# Side-chain preferences of an antibody Fv against the N-terminal domain of RimO

The target was the N-terminal MTTase domain of RimO, the ribosomal protein uS12 methylthiotransferase, from Gloeobacter violaceus. The site comprised two helical stretches and their adjoining loops, where nonpolar side chains lay among charged ones.

Target sequence: ATIAVTHLGCEKNRIDTEHMLGLLAQAGYQIDSDEDKAEYVLVNTCSFIGPARTESVRTLVNLAEQGKKIIIAGCLPQMFRDELLKEIPEAVAIVGTGDYHRIVEVVERSRT

Starting Fv: VH: QITLKESGPTLVKPTQTLTLTCTVSGFDLTEWNVHWIRQPPGKALEWLGVIDYDGGTNYNAAFMSRLTITKDNSKNQVVLTMNNMDPVDTATYYCARDSILSPDPGYWGQGTLVTVSS VL: DIQMTQSPSSLSASVGDRVTITCKASQDISDDLAWYQQKPGKAPKLLIYDARRRITGVPDRFSGSGYGTDFTFTISSLQPEDIATYFCQQSHEGPYTFGQGTKLEIK

Predicted complex (target, then binder):
Amino acid sequence: ATIAVTHLGCEKNRIDTEHMLGLLAQAGYQIDSDEDKAEYVLVNTCSFIGPARTESVRTLVNLAEQGKKIIIAGCLPQMFRDELLKEIPEAVAIVGTGDYHRIVEVVERSRT
Amino acid sequence: QITLKESGPTLVKPTQTLTLTCTVSGFDLTEWNVHWIRQPPGKALEWLGVIDYDGGTNYNAAFMSRLTITKDNSKNQVVLTMNNMDPVDTATYYCARDSILSPDPGYWGQGTLVTVSS
Amino acid sequence: DIQMTQSPSSLSASVGDRVTITCKASQDISDDLAWYQQKPGKAPKLLIYDARRRITGVPDRFSGSGYGTDFTFTISSLQPEDIATYFCQQSHEGPYTFGQGTKLEIK
Repeated sequence: ATIAVTHLGCEKNRIDTEHMLGLLAQAGYQIDSDEDKAEYVLVNTCSFIGPARTESVRTLVNLAEQGKKIIIAGCLPQMFRDELLKEIPEAVAIVGTGDYHRIVEVVERSRT
Repeated sequence: QITLKESGPTLVKPTQTLTLTCTVSGFDLTEWNVHWIRQPPGKALEWLGVIDYDGGTNYNAAFMSRLTITKDNSKNQVVLTMNNMDPVDTATYYCARDSILSPDPGYWGQGTLVTVSS
Repeated sequence: DIQMTQSPSSLSASVGDRVTITCKASQDISDDLAWYQQKPGKAPKLLIYDARRRITGVPDRFSGSGYGTDFTFTISSLQPEDIATYFCQQSHEGPYTFGQGTKLEIK
């Protein structure tokens, strides 16, 4: 499977994203810079509060409409997580900031 | 479960000040915007204003001179104050939270009918 | 303020019929258009956002389309539980404004 990444305005998450992409590559996933061709998109975001929430959610919905499976990385309050997954079922996985080492497990689980 | 509930007087005399309280549950007022919207009987909905997650407010200019929206984040309460009530202000008043998907009001209280008459 | 004009103001149709309601904005609002259902004595329920996108749990017989100033809401096969008043609403700029509503009745 091919995975691309989208950053939503948070530069300090880039190191964590690179770590997760490295783990996915070691597990046999193809990492592709071309979002249009990837089956999965890893979305790394640090903000779901205020105006940034609307922009972030519209990005997720656009990816969902393109037929992408979405992996969200970031710290989301439980209420946001539950409500978001209900509304965007294409969000197949959420990985919290303390769980980035488990990214392969999370993605493999979403494929079954 | 996300809930909003409007409370306050159901009858107000002309010229009096209306105070309505929206009590919220299932979400944090420091993270979400809350709108006030009213509906006169048999008529279209009218947006009154919003209080943002950070406490900023925006009011409909038609009501701006007599409308105040405040909140107490720790009490889960949003308060509408409207001065100088008139019989034309008779309406069902709703508070509502934005949808997670868009800035549109997505979760509404049941509403409270306020009648303004002498 | 952006005015929202709905047509028709009322509509009577049979179960199974296709129902179409239109909404016209007084200026370009791109796709910042929502549709609501309101049953008597109840608060409005958000059905469609961004002109065409359904809220989860909303039956797929409800759909929306349009961009700019002209918008359409469709019920593909009317059901008895769809008796309600339907409103459009723009969120392009404040103040948010609503159409006057379309009252839908079943014959």

Binder residues carry the prefix HC (heavy chain) or LC (light chain), and residues without a prefix belong to the target. Numbering is sequential along each chain and follows no antibody scheme. All structures and outcomes were computed by a structure prediction model, so real binding may differ.

One side of the site ran from the F48–G50 loop along a helix to E65, and the other spanned M79 to E87. In the starting design, HC I100 and HC L101 of CDR-H3 rested against the latter side, while HC D98 paired with R53. The light chain formed salt bridges with R58 and E65.

## CDR-H3 and the surrounding loops

Candidate 1 carried HC T30F + HC I100H + HC Y107H, and its predicted binding was far weaker than that of the starting design. HC I100 had packed against F80, E83 and L84, HC Y107 had hydrogen-bonded to E83, and HC T30 had made no lasting contact. The mutant could not be placed reliably on the target. A polar histidine may have been a poor partner for F80 and L84, although the mutations were not tested separately.

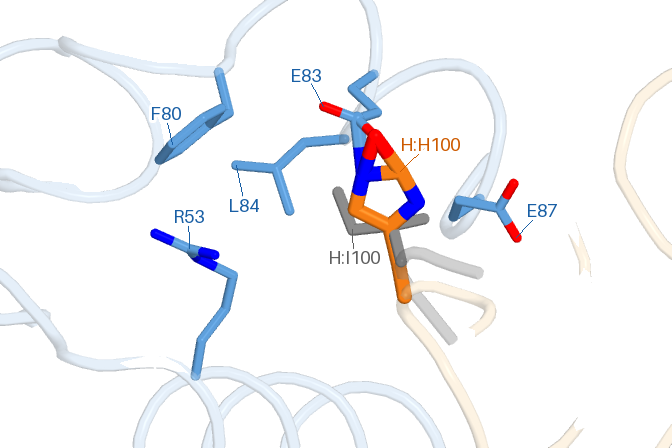
HC I100H, with the old side chain in gray, the new one in orange and target residues R53, F80, E83, L84 and E87 in blue. In every panel, a dashed line is a polar contact in that particular model; a bond that most other predictions lack is treated as absent in the text.

Candidate 2, HC P103I, left predicted binding essentially unchanged. The CDR-H3 proline had only grazed T54 and R58, whereas isoleucine packed against T54. A backbone hydrogen bond appeared between HC E31 and R53, but the HC D98 salt bridge to R53 was lost, along with packing at P51 and K86. These changes may have cancelled out, and the starting design was retained.

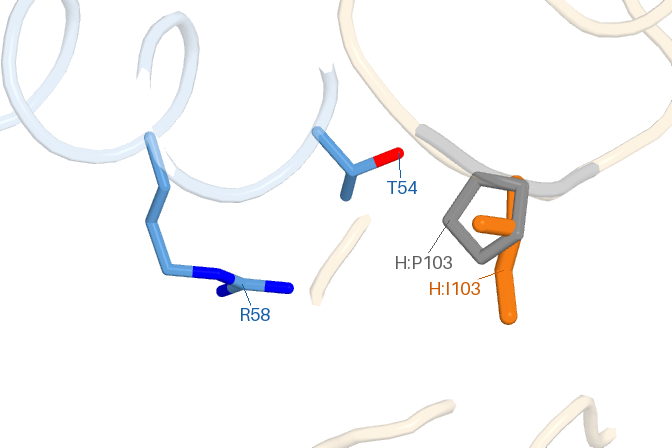
HC P103I beside target residues T54 and R58.

With HC L101Q + LC R52N + LC T56Q, candidate 3 was predicted to bind much more weakly. HC L101 had lain against E87 and I88, while in CDR-L2, LC R52 had paired with E65 and LC T56 had touched K86 and hydrogen-bonded to E87. No dependable model of the new complex emerged. Removing a nonpolar side chain and a complementary charge together was a plausible cause.

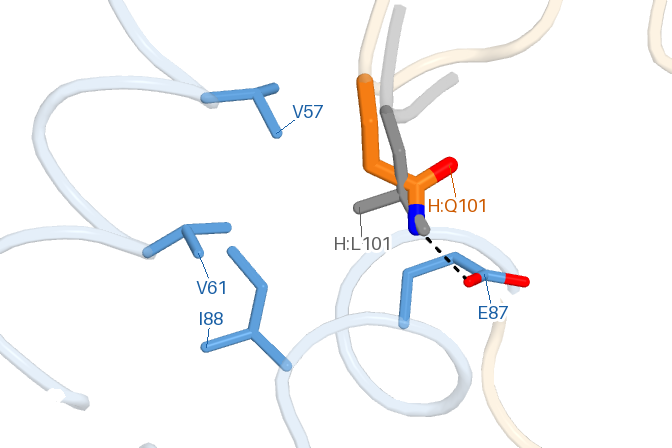
HC L101Q with target residues V57, V61, E87 and I88.

Candidate 4 introduced HC I100F, which strengthened predicted binding. Phenylalanine kept the contacts of isoleucine with F80, E83 and L84 and also reached R53, V57, L76 and E87, spanning both sides of the site. The larger, flat ring probably filled this space more completely. That appeared to outweigh the loss of the polar links from HC R97 and HC Y107 to E83 and of HC Y53 packing against P51. This became the best design so far.

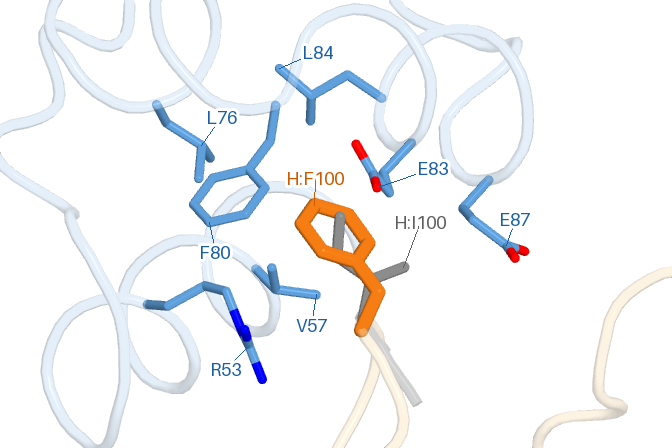
HC I100F among target residues R53, V57, L76, F80, E83, L84 and E87.

Candidate 5 combined HC E31D + HC D98E + HC F100I, and predicted binding was weaker than for candidate 4. Isoleucine gave up R53, V57 and L76, although the polar links to E83 returned. HC E98 preserved the salt bridge to R53 and packed against it, while HC D31 merely brushed I49. Loss of the ring was the likeliest explanation, but the acidic substitutions could have contributed.

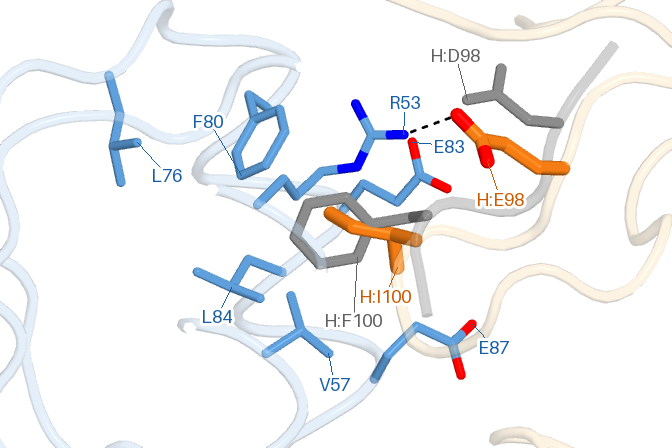
HC F100I and HC D98E with target residues including R53, V57, L76 and F80.

In candidate 6, HC F100M weakened predicted binding sharply. The model found no convincing arrangement of the complex, so the new contacts could not be read. Methionine is nonpolar but slender and flexible, which suggested that hydrophobicity alone could not replace a broad, rigid ring between V57, F80 and L84.

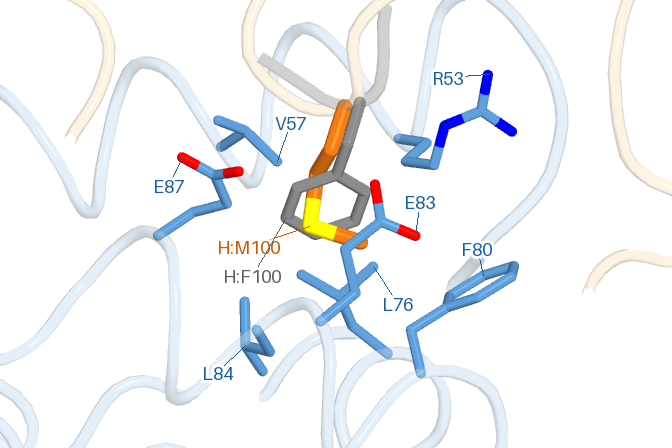
HC F100M with target residues including V57, L76, F80 and L84.

## CDR-H1, CDR-H3 and the surface around R53 and F80

Candidate 7 placed HC E31M in CDR-H1 and was predicted to bind more strongly than candidate 4. Glutamate had made only glancing contact with I49, R53, M79 and F80, whereas methionine settled against M79 and F80. An uncharged, flexible chain plausibly suited this nonpolar patch, at least in this background. The mutation joined HC I100F in the best design so far.

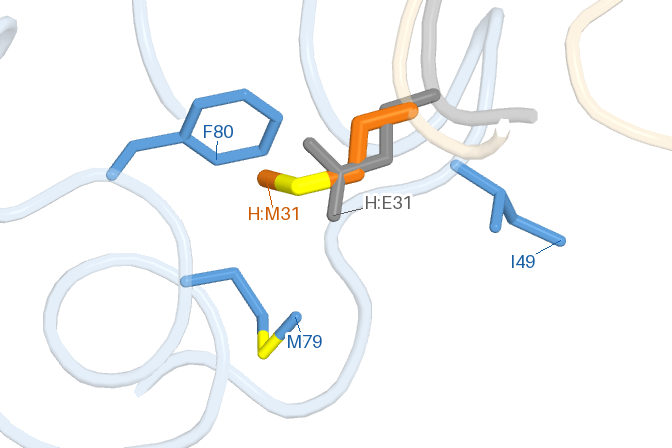
HC E31M beside target residues I49, M79 and F80.

Candidate 8 added HC D98E + HC S102T + LC G94E, and the result was stronger predicted binding. The longer HC E98 kept the salt bridge to R53, and HC T102 lightly touched R58, where serine had made no steady contact. LC position 94, in CDR-L3, engaged the target neither before nor after.

Neighbouring contacts also shifted. HC M31 gained a backbone hydrogen bond to R53, HC Y53 met G50, and HC P103 met T54. Meanwhile, HC W32 drew away from E83, and R53 lost its packing with HC F100 and its backbone hydrogen bond with HC S99. A small reseating of the loops may have been responsible, but no single mutation could be credited. All three were carried forward in the best design so far.

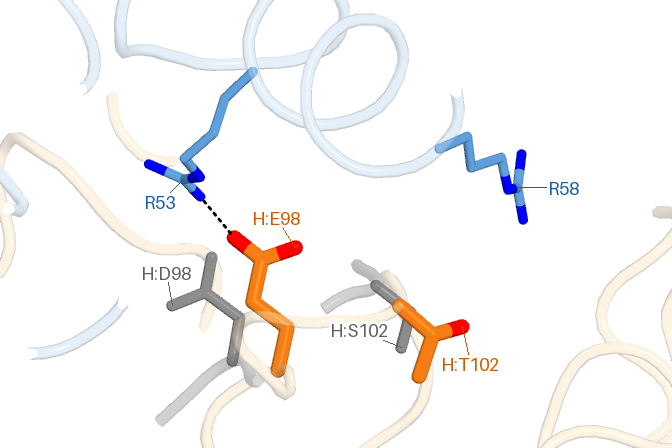
HC D98E and HC S102T with target residues R53 and R58.

For candidate 9, HC M31D + HC D52Y + HC F100I, predicted binding was far weaker than for candidate 8. Aspartate at HC position 31 kept F80 and the backbone hydrogen bond to R53 but lost F48, I49 and M79. Isoleucine no longer reached V57, though HC R97 and HC Y107 regained their links to E83. Neither residue at HC position 52, in CDR-H2, held a steady contact. Reduced nonpolar packing in both CDR-H1 and CDR-H3 may have accounted for the decline.

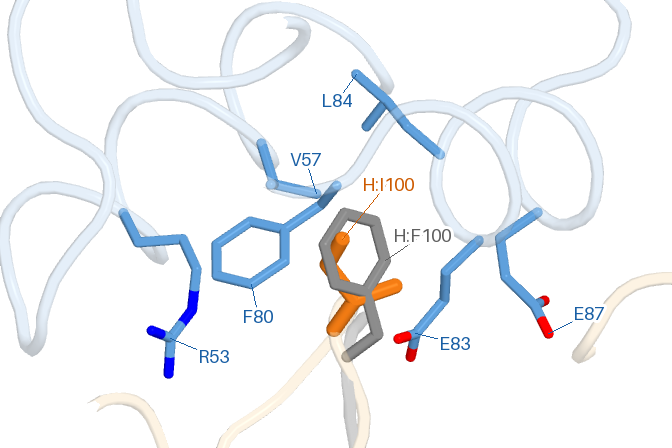
HC F100I with target residues R53, V57, F80, E83, L84 and E87.

Candidate 10, HC M31V, made no appreciable difference to predicted binding. Valine still packed against F48 and I49 and preserved the backbone hydrogen bond to R53, but it fell short of M79 and F80. Those contacts therefore seemed dispensable in this background. Methionine remained in the best design so far.

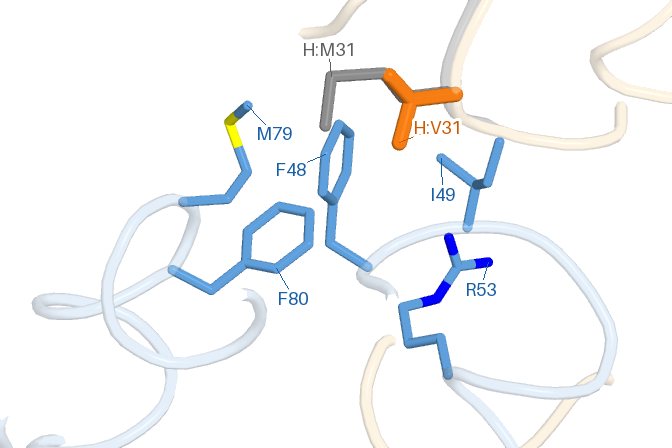
HC M31V beside target residues F48, I49, R53, M79 and F80.

Candidate 11 carried HC F100Y, and predicted binding became much weaker. Tyrosine retained V57, F80, E83 and E87 and added packing and a backbone hydrogen bond with R53, but it lost L84. Elsewhere, LC D32 paired with R58 and LC T56 met K86. These contacts did not readily explain so large a decline. One possibility was that the hydroxyl was costly to bury and displaced the ring from L84.

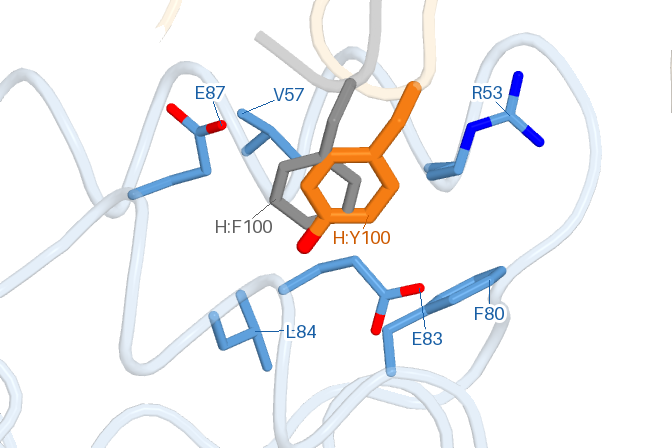
HC F100Y among target residues R53, V57, F80, E83, L84 and E87.

When HC M31E restored the original glutamate in candidate 12, predicted binding stayed about level, and the mutation was not kept. Glutamate held I49 and the backbone hydrogen bond to R53 while losing F48, M79 and F80. The advantage of methionine in candidate 7 thus appeared to depend on context. The backbone bond, present since candidate 8, may have made the side chain less important.

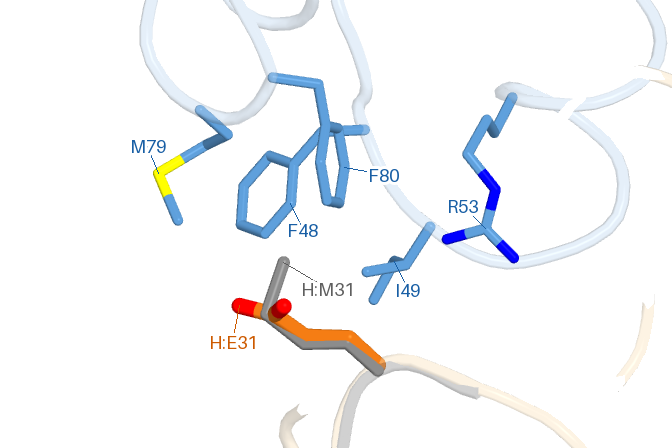
HC M31E beside target residues F48, I49, R53, M79 and F80.

HC F100Q, in candidate 13, greatly weakened predicted binding. The complex could not be modelled with confidence, leaving no new contacts to compare with those of phenylalanine. Glutamine offers a polar amide and no ring, and probably made a poor partner for V57, F80 and L84.

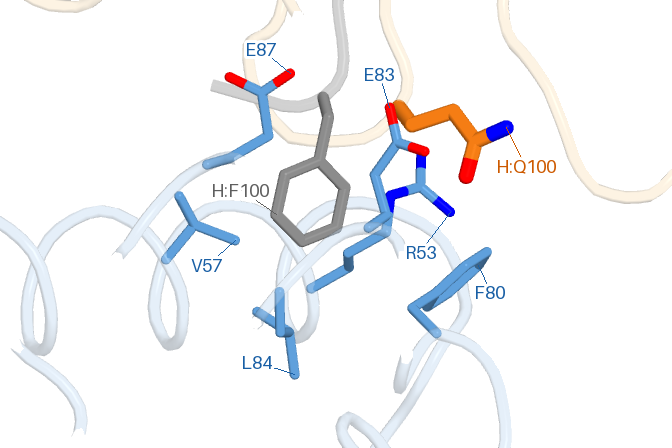
HC F100Q with target residues R53, V57, F80, E83, L84 and E87.

## CDR-L2 and the heavy-chain loops across the site

Candidate 14 introduced LC D50E, with predicted binding similar to that of candidate 8. Both acids formed a salt bridge from CDR-L2 to R58, whose long, flexible side chain could presumably accommodate the extra methylene group. Aspartate was retained.

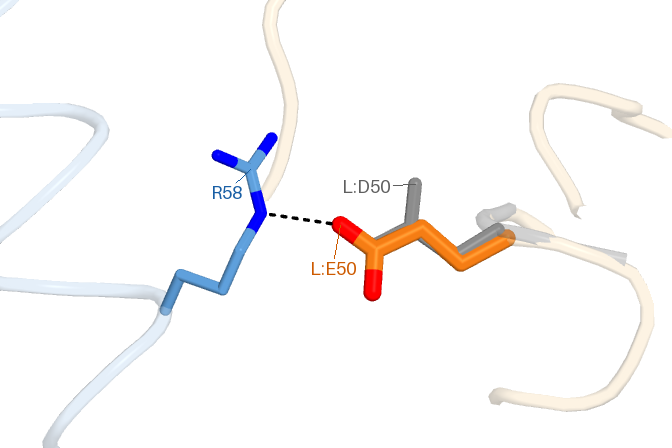
LC D50E beside target residue R58.

Candidate 15, HC M31E + HC D52Y + HC F100I, was predicted to bind more weakly. Isoleucine lost V57 and L84, HC E31 lost M79, and HC Y52 found no stable partner. The polar links to E83 returned, and LC T56 moved its hydrogen bond to the backbone of E87. Because HC M31E alone had been neutral, the lost ring was the probable cause, though HC D52Y was never isolated. Candidate 9 differed only in having aspartate at HC position 31, so its larger decline suggested that the shorter acid was less well tolerated there.

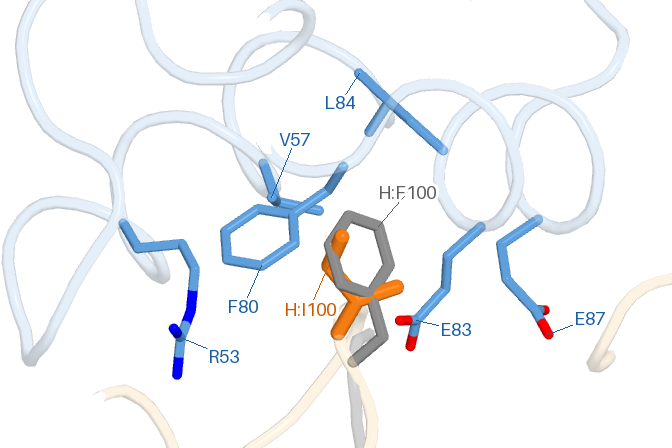
HC F100I among target residues R53, V57, F80, E83, L84 and E87.

Candidate 16 combined HC L101Q + LC D50T + LC R52K and gave weaker predicted binding. HC Q101 kept the packing of leucine against E87, added a hydrogen bond to it and reached V57, while HC F100 gained R53 and L76. However, LC T50 and LC K52 only skimmed R58 and E65, their former salt-bridge partners, and LC R53 lost its hydrogen bond to N62. A new pairing of LC D31 with R58 apparently did not compensate. Disruption of the CDR-L2 polar network was a reasonable explanation, although a cost from replacing leucine could not be excluded.

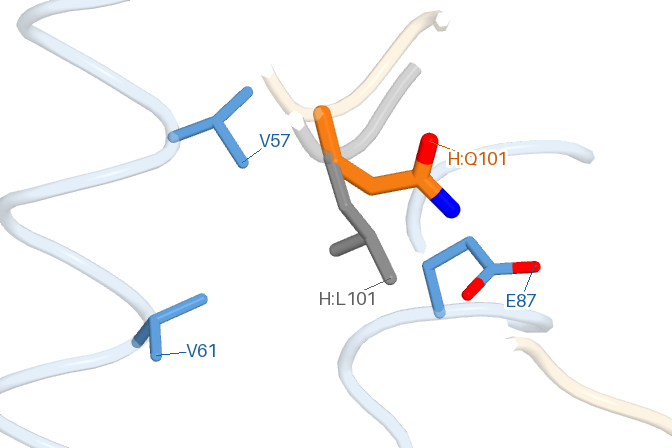
HC L101Q with target residues V57, V61 and E87.

In candidate 17, HC T30I left predicted binding much as it was and was not adopted. Threonine and isoleucine both made only marginal contact with I49, and the adjacent HC M31 lost its packing against M79. This CDR-H1 position probably lay too far out for added hydrophobicity to help.

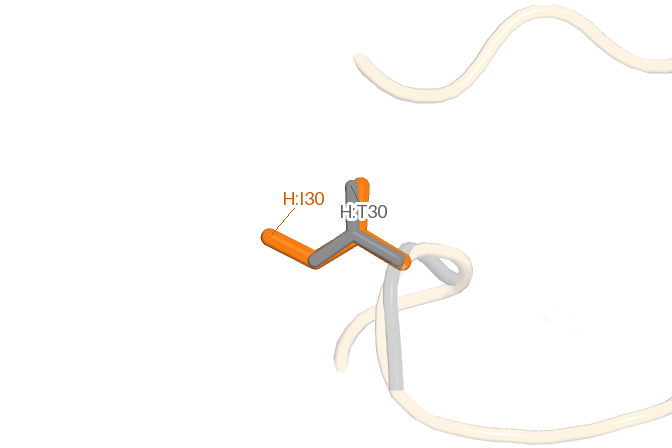
HC T30I, with no target residue near enough to be drawn.

## The interface as a whole

The best design overall was candidate 8, which differed from the start by HC E31M + HC D98E + HC I100F + HC S102T + LC G94E. Its predicted binding was far stronger than that of the starting design, and its interface was modelled with moderate confidence.

Final Fv: VH: QITLKESGPTLVKPTQTLTLTCTVSGFDLTMWNVHWIRQPPGKALEWLGVIDYDGGTNYNAAFMSRLTITKDNSKNQVVLTMNNMDPVDTATYYCARESFLTPDPGYWGQGTLVTVSS VL: DIQMTQSPSSLSASVGDRVTITCKASQDISDDLAWYQQKPGKAPKLLIYDARRRITGVPDRFSGSGYGTDFTFTISSLQPEDIATYFCQQSHEEPYTFGQGTKLEIK

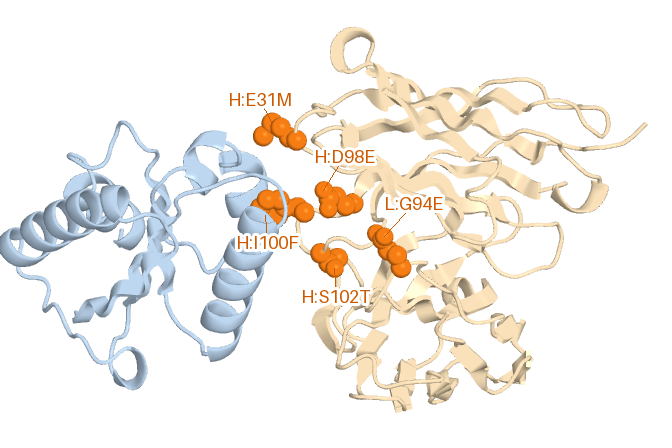
The whole final complex, with the target in pale blue, the binder in pale orange and side chains that differ from the start as orange spheres.

Above all, the predictions favored phenylalanine at HC position 100, against V57, F80, L84 and the flanking E83 and E87. A nonpolar aromatic ring appeared to be what this space required. Predicted binding was weaker with isoleucine, despite the accompanying polar links to E83, and far weaker with methionine, glutamine or tyrosine. Around the ring, HC W32 covered R53 and F80, and HC L101 lay against E87.

The favored design also matched the charges of the site, with acids at HC position 98 for R53 and at LC position 50 for R58, and with LC R52 and LC R53 facing E65. Either acid served at LC position 50, whereas HC E98 was favored only as part of a set with HC T102 and LC E94. Methionine at HC position 31 helped in one background, but valine and glutamate did about as well in the final one, and isoleucine at HC position 30 or 103 added nothing. The predictions argued against replacing HC F100 and, less certainly, against aspartate at HC position 31 or combinations that made HC position 101 polar while giving up CDR-L2 salt bridges.